# Substitutions in a nanobody against an anti-sigma factor antagonist

The target, an anti-sigma factor antagonist from Bacillota: MKHQFKDGTLYFYFYGELDNLTVCNLKQICIDLIDQYQPKTVKLDFEEVSFVDSTGIGFVLARYKQLQKYHGELIICNLSKVNHRIFEMSGIFQLMKEERNGVKL

The starting binder, a nanobody: EVQLVESGGGLVQAGGSLRLSCAASGSIFSDSVMGWYRQAPGKQRVVVASIISGGITIYSNSVKGRFTISRDNAKNTVYLQMNSLKPEDTAVYYCWLLNSNGRSYWGQGTQVTVSS

The two are predicted to dock like this:
């Protein structure tokens, strides 16, 4: 996982799988960075993510809830077709927006 | 393997209430997402509500404020309390589960019919 903060936006770039093992390792780091920067916008980039399960969905929703404390916005970026289906099935887009290559979907 | 069994559907007059239940059995992990979809005649299956094991809920805008999703993690059961029912809520309601192994499962569905 890589991150960048620029112009009020905190970017997270995830790689590989977003499952129980990987969420366990990166959860606290993401929590701390959001609390530190109190960003207006967080963008979660999934371009290099091959697999997401229910633990990954739970992680995203928990970050959404964390951001509501700061009136911040969460945006999901660059989902594969397969991972997009999982996000869509969960209903998560009732709460947050998605983008591809910086273009609102 | 996971099996989902819905119950509680039926015929109700507009303004009435129903409570749907879905019992999940098999290899269910505590991090699962559970929820309800519905499919009206001639339309696509769409999300109604979802809940994660930690209690965060998601509702479609059409049901927000009228429907309440809840879960009993000890029984692996999800509930949908449907109040102020409208004829447009008429659909087959499907229970859905996403497990932490990446597999998803569907119930067979239960019919809800709301008469005017």
């Amino acid at each position: 996982m890589k991150h960048q903060f620029k112009d009020g936006t905190l970017y997270f770039y995830f790689y590989g799988e977003l499952d129980n093992l990987t969420v366990c390792n990166l959860k606290q780091i993401c929590i701390d960075l959001i609390d530190q920067y109190q960003p207006k916008t967080v963008k979660l980039d999934f371009e290099e993510v091959s697999f997401v399960d229910s633990t990954g969905i739970g992680f995203v929703l928990a970050r959404y809830k964390q951001l509501q404390k700061y009136h911040g916005e969460l945006i999901i970026c660059n989902l594969s077709k397969v991972n997009h289906r999982i996000f869509e099935m969960s209903g998560i887009f009732q709460l947050m927006k998605e983008e591809r290559n910086g273009v609102k979907l | 393997e996971v099996q989902l069994v819905e119950s509680g559907g039926g015929l109700v007059q507009a303004g009435g209430s129903l409570r749907l239940s879905c019992a999940a059995s098999g290899s269910i992990f505590s991090d699962s997402v559970m929820g309800w979809y519905r499919q009206a005649p001639g339309k696509q299956r769409v999300v109604v509500a979802s809940i994660i094991s930690g209690g965060i809920t998601i509702y479609s805008n059409s049901v927000k404020g009228r429907f309440t999703i809840s879960r009993d993690n000890a029984k692996n059961t999800v509930y949908l309390q449907m109040n102020s029912l409208k004829p447009e809520d008429t659909a087959v309601y499907y229970c859905w589960l996403l497990n932490s192994n990446g597999r998803s499962y569907w119930g067979q569905g239960t019919q809800v019919t709301v008469s005017s």

The site was largely helical. The binder's CDR1 and CDR3 loops converged on target Ser54, CDR2 lay against target Leu61 and its neighbors, and the binder's Tyr37 and Trp96 met target Met89.

All structures and binding outcomes here were predicted by computation, and none came from an assay. Numbering is sequential along each chain rather than by an antibody scheme, and residues belong to the binder unless marked as the target's.

## Trial 1: Tyr59→Lys + Asn101→Phe

Modeling suggested that, upon Tyr59→Lys + Asn101→Phe, the binder roughly retained its affinity. Old and new residues alike only grazed the surface, position 59 at target Gln94 and position 101 at target Phe51 and Asp53. The starting design remained the running best.

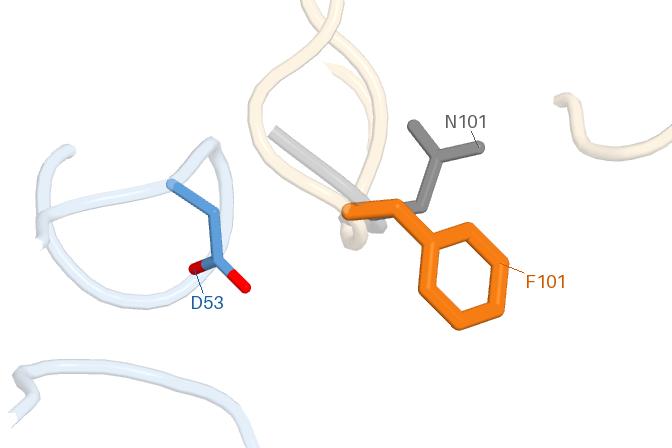
Asn101→Phe beside target Asp53, with the old side chain gray, the new one orange and the target blue. Throughout, dashed lines are the polar contacts of just the one model drawn; the description keeps to bonds found in a majority of the models.

## Trial 2: Ser100→Ala + Asn101→Gly

Ser100→Ala + Asn101→Gly in CDR3 was a predicted improvement, and both were carried forward. Ala100 kept the backbone hydrogen bond to target Ser54, while the Gly101 backbone formed a new one to target Asp53. Glycine's flexibility may have let the loop approach, though neither substitution was tested alone.

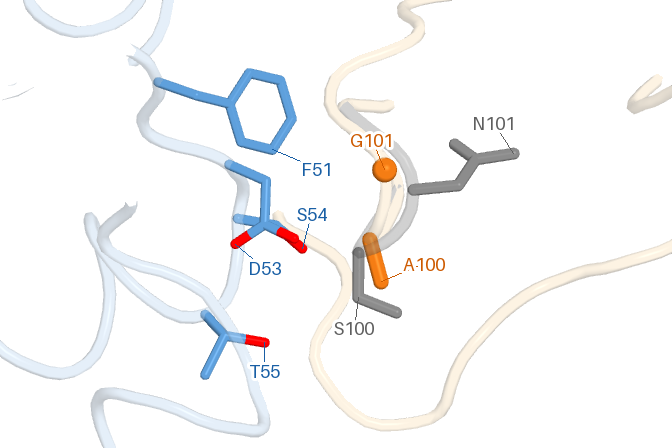
Ser100→Ala + Asn101→Gly with target Phe51, Asp53, Ser54 and Thr55.

## Trial 3: Ile56→Trp + Asn99→Thr

With Ile56→Trp + Asn99→Thr, the binder was predicted to underperform the running best. In CDR2, Trp56 still touched target Leu61 and Lys65 but lost target Ala62. Thr99 added a backbone-to-backbone hydrogen bond with target Ser54, while Gly101 lost its bond to target Asp53. Either substitution could have been responsible.

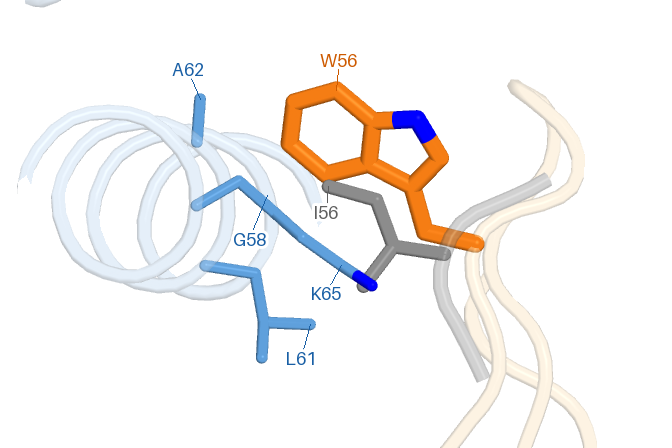
Ile56→Trp with target Leu61, Ala62 and Lys65.

## Trial 4: Ser32→Asn + Ser50→Leu

Against Ser32→Asn + Ser50→Leu, the running best held a large predicted advantage. Position 32 stayed peripheral. Ser50 had hydrogen-bonded to the backbone of target Ser90, which a leucine side chain cannot do. Leu50 instead leaned on target Leu61 in a shifted pose, and Val33 lost target Ser54 and Ile57.

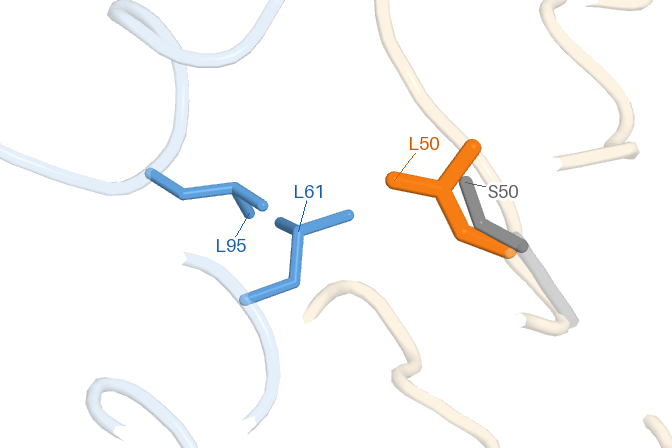
Ser50→Leu near target Leu61 and Leu95, with the old binder overlaid on the new pose.

## Trial 5: Asp31→Asn + Val33→Ile

Modeled affinity was about the same after Asp31→Asn + Val33→Ile in CDR1, and neither was kept. Asn31 traded contact with target Thr55 for a hydrogen bond to target Asn20, perhaps an even exchange. Ile33 rested on target Ser54 and Ile57, as valine had.

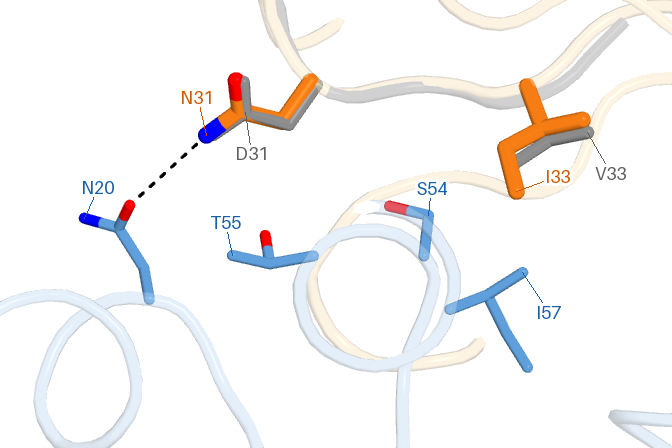
Asp31→Asn + Val33→Ile with target Asn20, Ser54, Thr55 and Ile57.

## Trial 6: Leu98→Ile

Leu98→Ile in CDR3 was a large predicted regression. Leucine had fitted against target Ser54 and Ile86, but the variant could not be placed reliably, leaving no contacts to interpret. Isoleucine branches at the beta carbon, next to the backbone, and may have disturbed the loop.

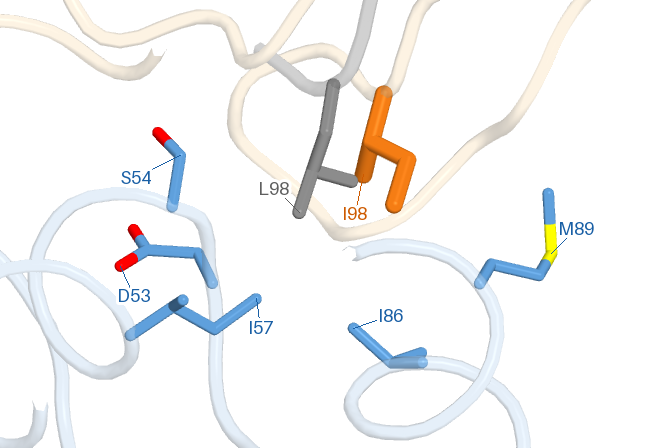
Leu98→Ile with target Ser54, Ile57 and Ile86.

## Trial 7: Asp31→Tyr

With Asp31→Tyr, the binder was expected to fall far short of the running best. Tyrosine kept the backbone bond to target Ser54 but left target Thr55 to lie against target Asn20. Unlike aspartate and asparagine, it made no side-chain hydrogen bond, which may explain part of the loss.

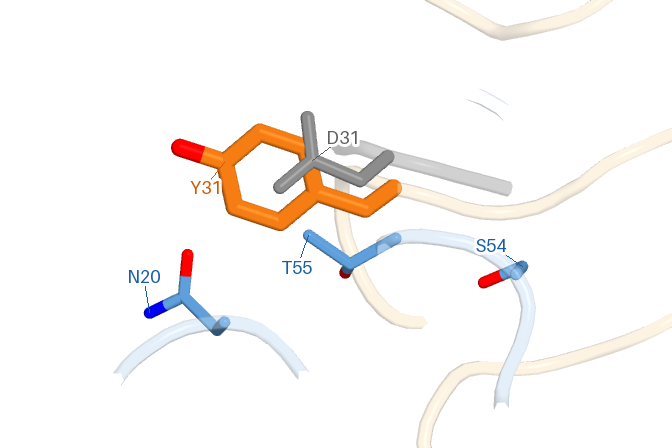
Asp31→Tyr with target Asn20, Ser54 and Thr55.

## Trial 8: Ile52→Thr + Gly101→Val

Predicted binding favored the running best over Ile52→Thr + Gly101→Val. In CDR2, Ile52 had covered target Gly58, which the smaller, polar threonine scarcely reached. Val101 lost glycine's backbone bond to target Asp53. Both losses plausibly contributed.

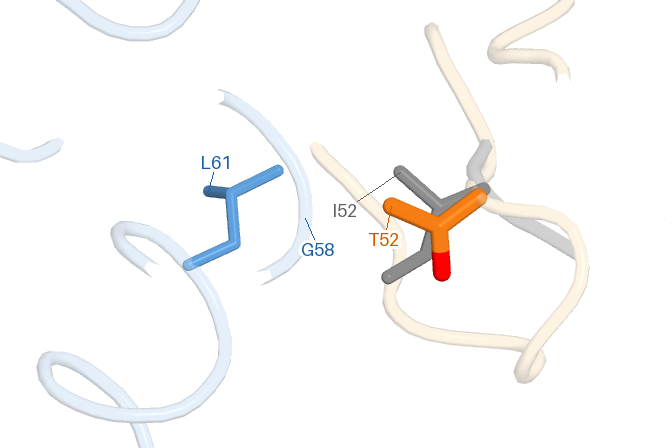
Ile52→Thr with target Gly58 and Leu61.

## Trial 9: Trp96→Pro

Modeling suggested that Trp96→Pro in CDR3 cost much affinity. Tryptophan had spanned target Met89 and Ser90, whereas proline reached only the methionine. The binder shifted, bringing Asp31 near the like charge of target Asp53, so the broad ring may have been steadying its orientation.

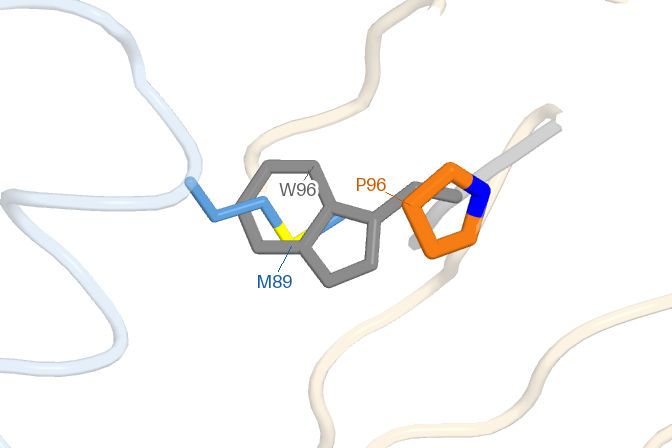
Trp96→Pro near target Met89, with the old binder overlaid on the new pose.

## Trial 10: Ile58→Gly + Tyr59→Pro

Ile58→Gly + Tyr59→Pro in CDR2 was a steep computed regression. Ile58 had nestled among target Leu61, Gly91, Gln94 and Leu95, but glycine merely brushed the glutamine. Position 59 remained marginal. Lost hydrophobic packing was a likely cause, although proline could also have distorted the backbone.

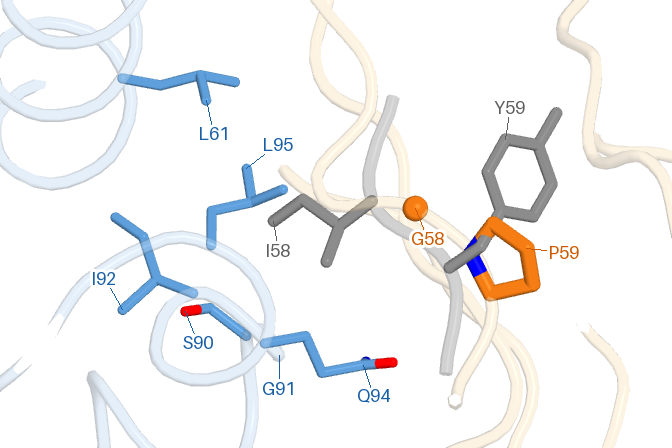
Ile58→Gly + Tyr59→Pro with target Leu61, Gly91, Gln94 and Leu95.

## Trial 11: Ile58→Phe + Ala100→Pro

With Ile58→Phe + Ala100→Pro, the binder was predicted to perform far below the running best. No dependable pose emerged to show why. Phenylalanine may have crowded the patch around target Leu61, or proline, which lacks an amide hydrogen, may have disrupted the backbone bond to target Ser54.

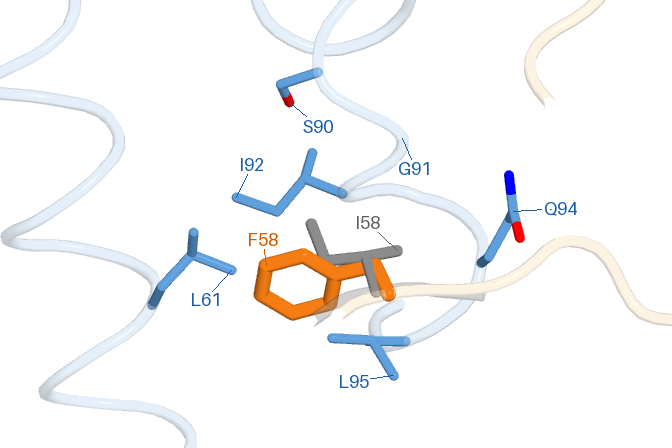
Ile58→Phe with target Leu61, Gly91, Gln94 and Leu95.

## Trial 12: Thr57→Tyr

Against Thr57→Tyr in CDR2, the predicted advantage went to the running best. Threonine had skimmed target Leu95, tyrosine found no lasting partner, and Asp31 lost its packing against target Thr55. These small changes did not clearly explain the result.

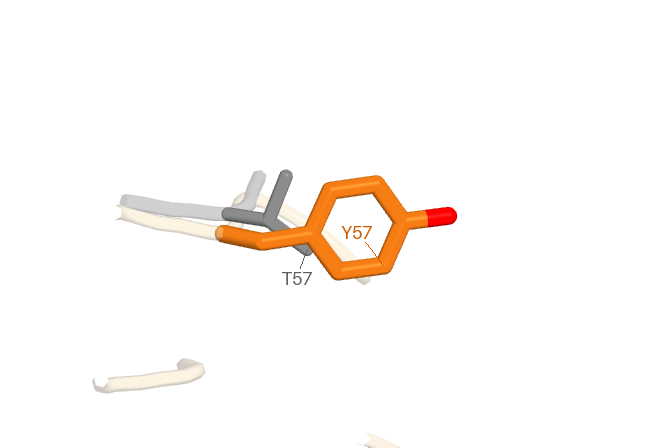
Thr57→Tyr, with no target residue close enough to draw.

## Trial 13: Asn99→Ser

Modeling suggested that the binder gained affinity upon Asn99→Ser, which was carried forward. Ser99 kept the existing bond to target Ser54 and added one between their backbones, perhaps because a smaller side chain let CDR3 settle. Threonine had made that bond too, but its branching or the accompanying Trp56 may have outweighed any benefit.

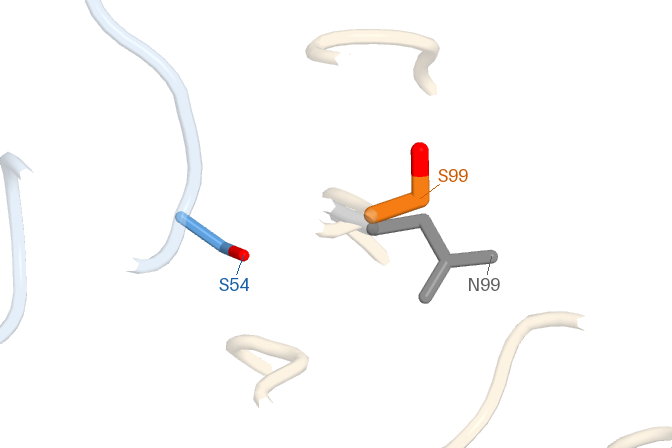
Asn99→Ser with target Ser54.

## Trial 14: Leu98→Tyr

Leu98→Tyr was a predicted improvement and joined the running best. Tyrosine preserved leucine's packing against target Ser54 and Ile86, extended it to target Asp53, and hydrogen-bonded to the backbone of target Val52. A ring tipped with a hydroxyl apparently suited this partly hydrophobic, partly polar spot.

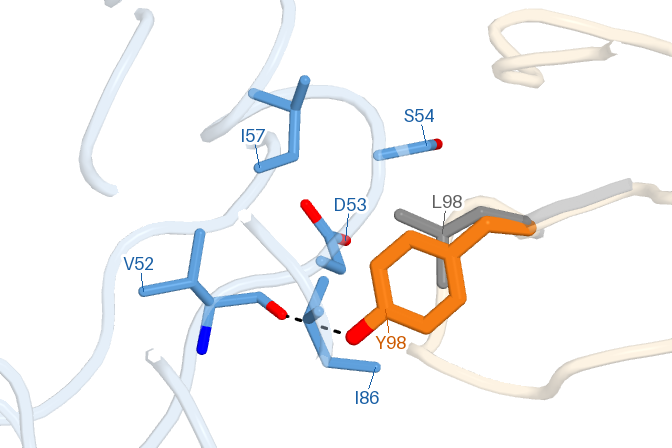
Leu98→Tyr with target Val52, Asp53, Ser54 and Ile86.

## Trial 15: Ile58→Ala + Tyr98→Phe

With Ile58→Ala + Tyr98→Phe, the binder was computed to trail the running best by far. Of isoleucine's partners, Ala58 retained only target Leu95. Phe98 kept the ring's packing and added target Ile57 but, lacking the hydroxyl, lost the bond to target Val52. The two effects could not be separated.

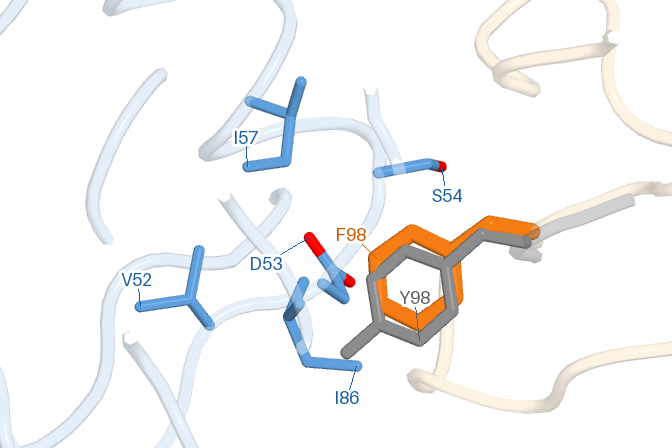
Tyr98→Phe with target Val52, Ile57 and Ile86.

## Trial 16: Tyr98→Val

Predicted binding strongly favored the running best over Tyr98→Val. Valine touched only target Ile86, giving up target Val52, Asp53 and Ser54. Together with the isoleucine result, this suggested that position 98 needed reach and tolerated beta branching poorly.

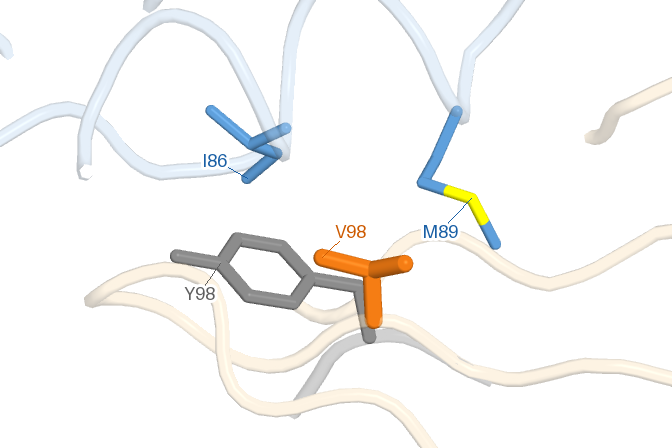
Tyr98→Val near target Ile86 and Met89, with the old binder overlaid on the new pose.

## Trial 17: Trp96→Tyr

Modeled affinity fell sharply upon Trp96→Tyr. Tyrosine stayed against target Met89 and hydrogen-bonded to its backbone, but lost target Ser90. As with proline, the binder moved and Asp31 approached target Asp53. A new hydrogen bond apparently could not replace tryptophan's larger surface.

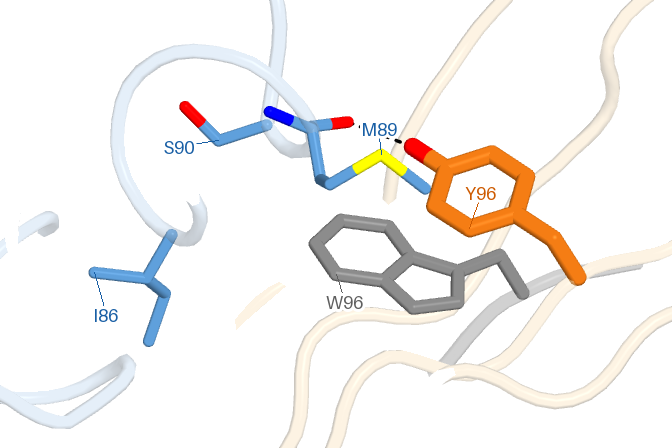
Trp96→Tyr with target Ile86, Met89 and Ser90.

## Trial 18: Ile58→Met

Ile58→Met was a predicted regression. Methionine kept target Leu61, Gly91 and Leu95 and exchanged target Gln94 for target Ile92, while Asp31 lost its packing against target Thr55. The flexible chain may have fitted less snugly than compact isoleucine.

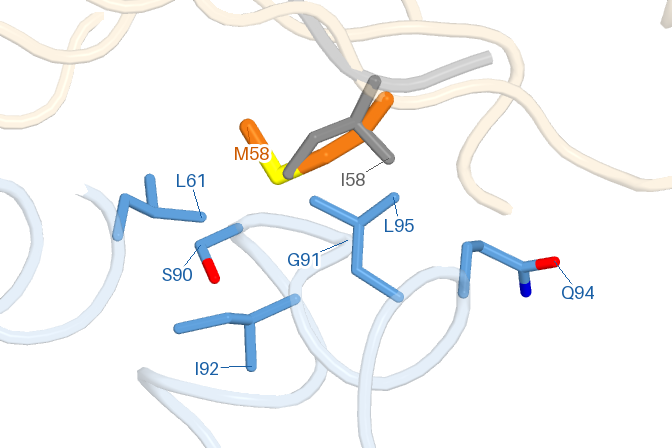
Ile58→Met with target Leu61, Ile92, Gln94 and Leu95.

## The final design and what the target wants

The best design overall carried Leu98→Tyr + Asn99→Ser + Ser100→Ala + Asn101→Gly. It was predicted to bind far better than the start, with a confidently modeled interface.

Its sequence: EVQLVESGGGLVQAGGSLRLSCAASGSIFSDSVMGWYRQAPGKQRVVVASIISGGITIYSNSVKGRFTISRDNAKNTVYLQMNSLKPEDTAVYYCWLYSAGGRSYWGQGTQVTVSS

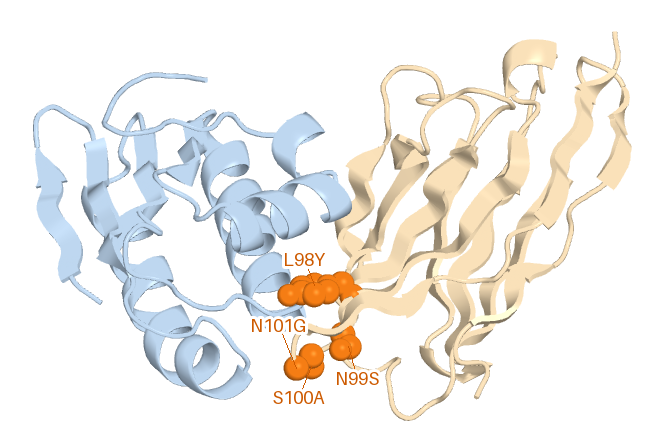
The final complex, with the target pale blue, the binder pale orange and the substituted side chains as orange spheres.

The predictions favored a CDR3 that hydrogen-bonded along target Val52, Asp53 and Ser54, with tyrosine at 98 and small residues at 99 to 101 bonding through their backbones. They also favored broad Trp96 over target Met89 and Ser90, and compact, hydrophobic Ile58 against target Leu61 and Leu95. Less directly, they supported isoleucines at 52 and 56, serine at 50, and a short polar side chain at 31.

They disfavored beta-branched residues at 98, smaller replacements for Trp96, methionine at 58, and tyrosine at 31 or 57. Shrinking position 58 or making it aromatic also fared poorly, though only paired substitutions tested this.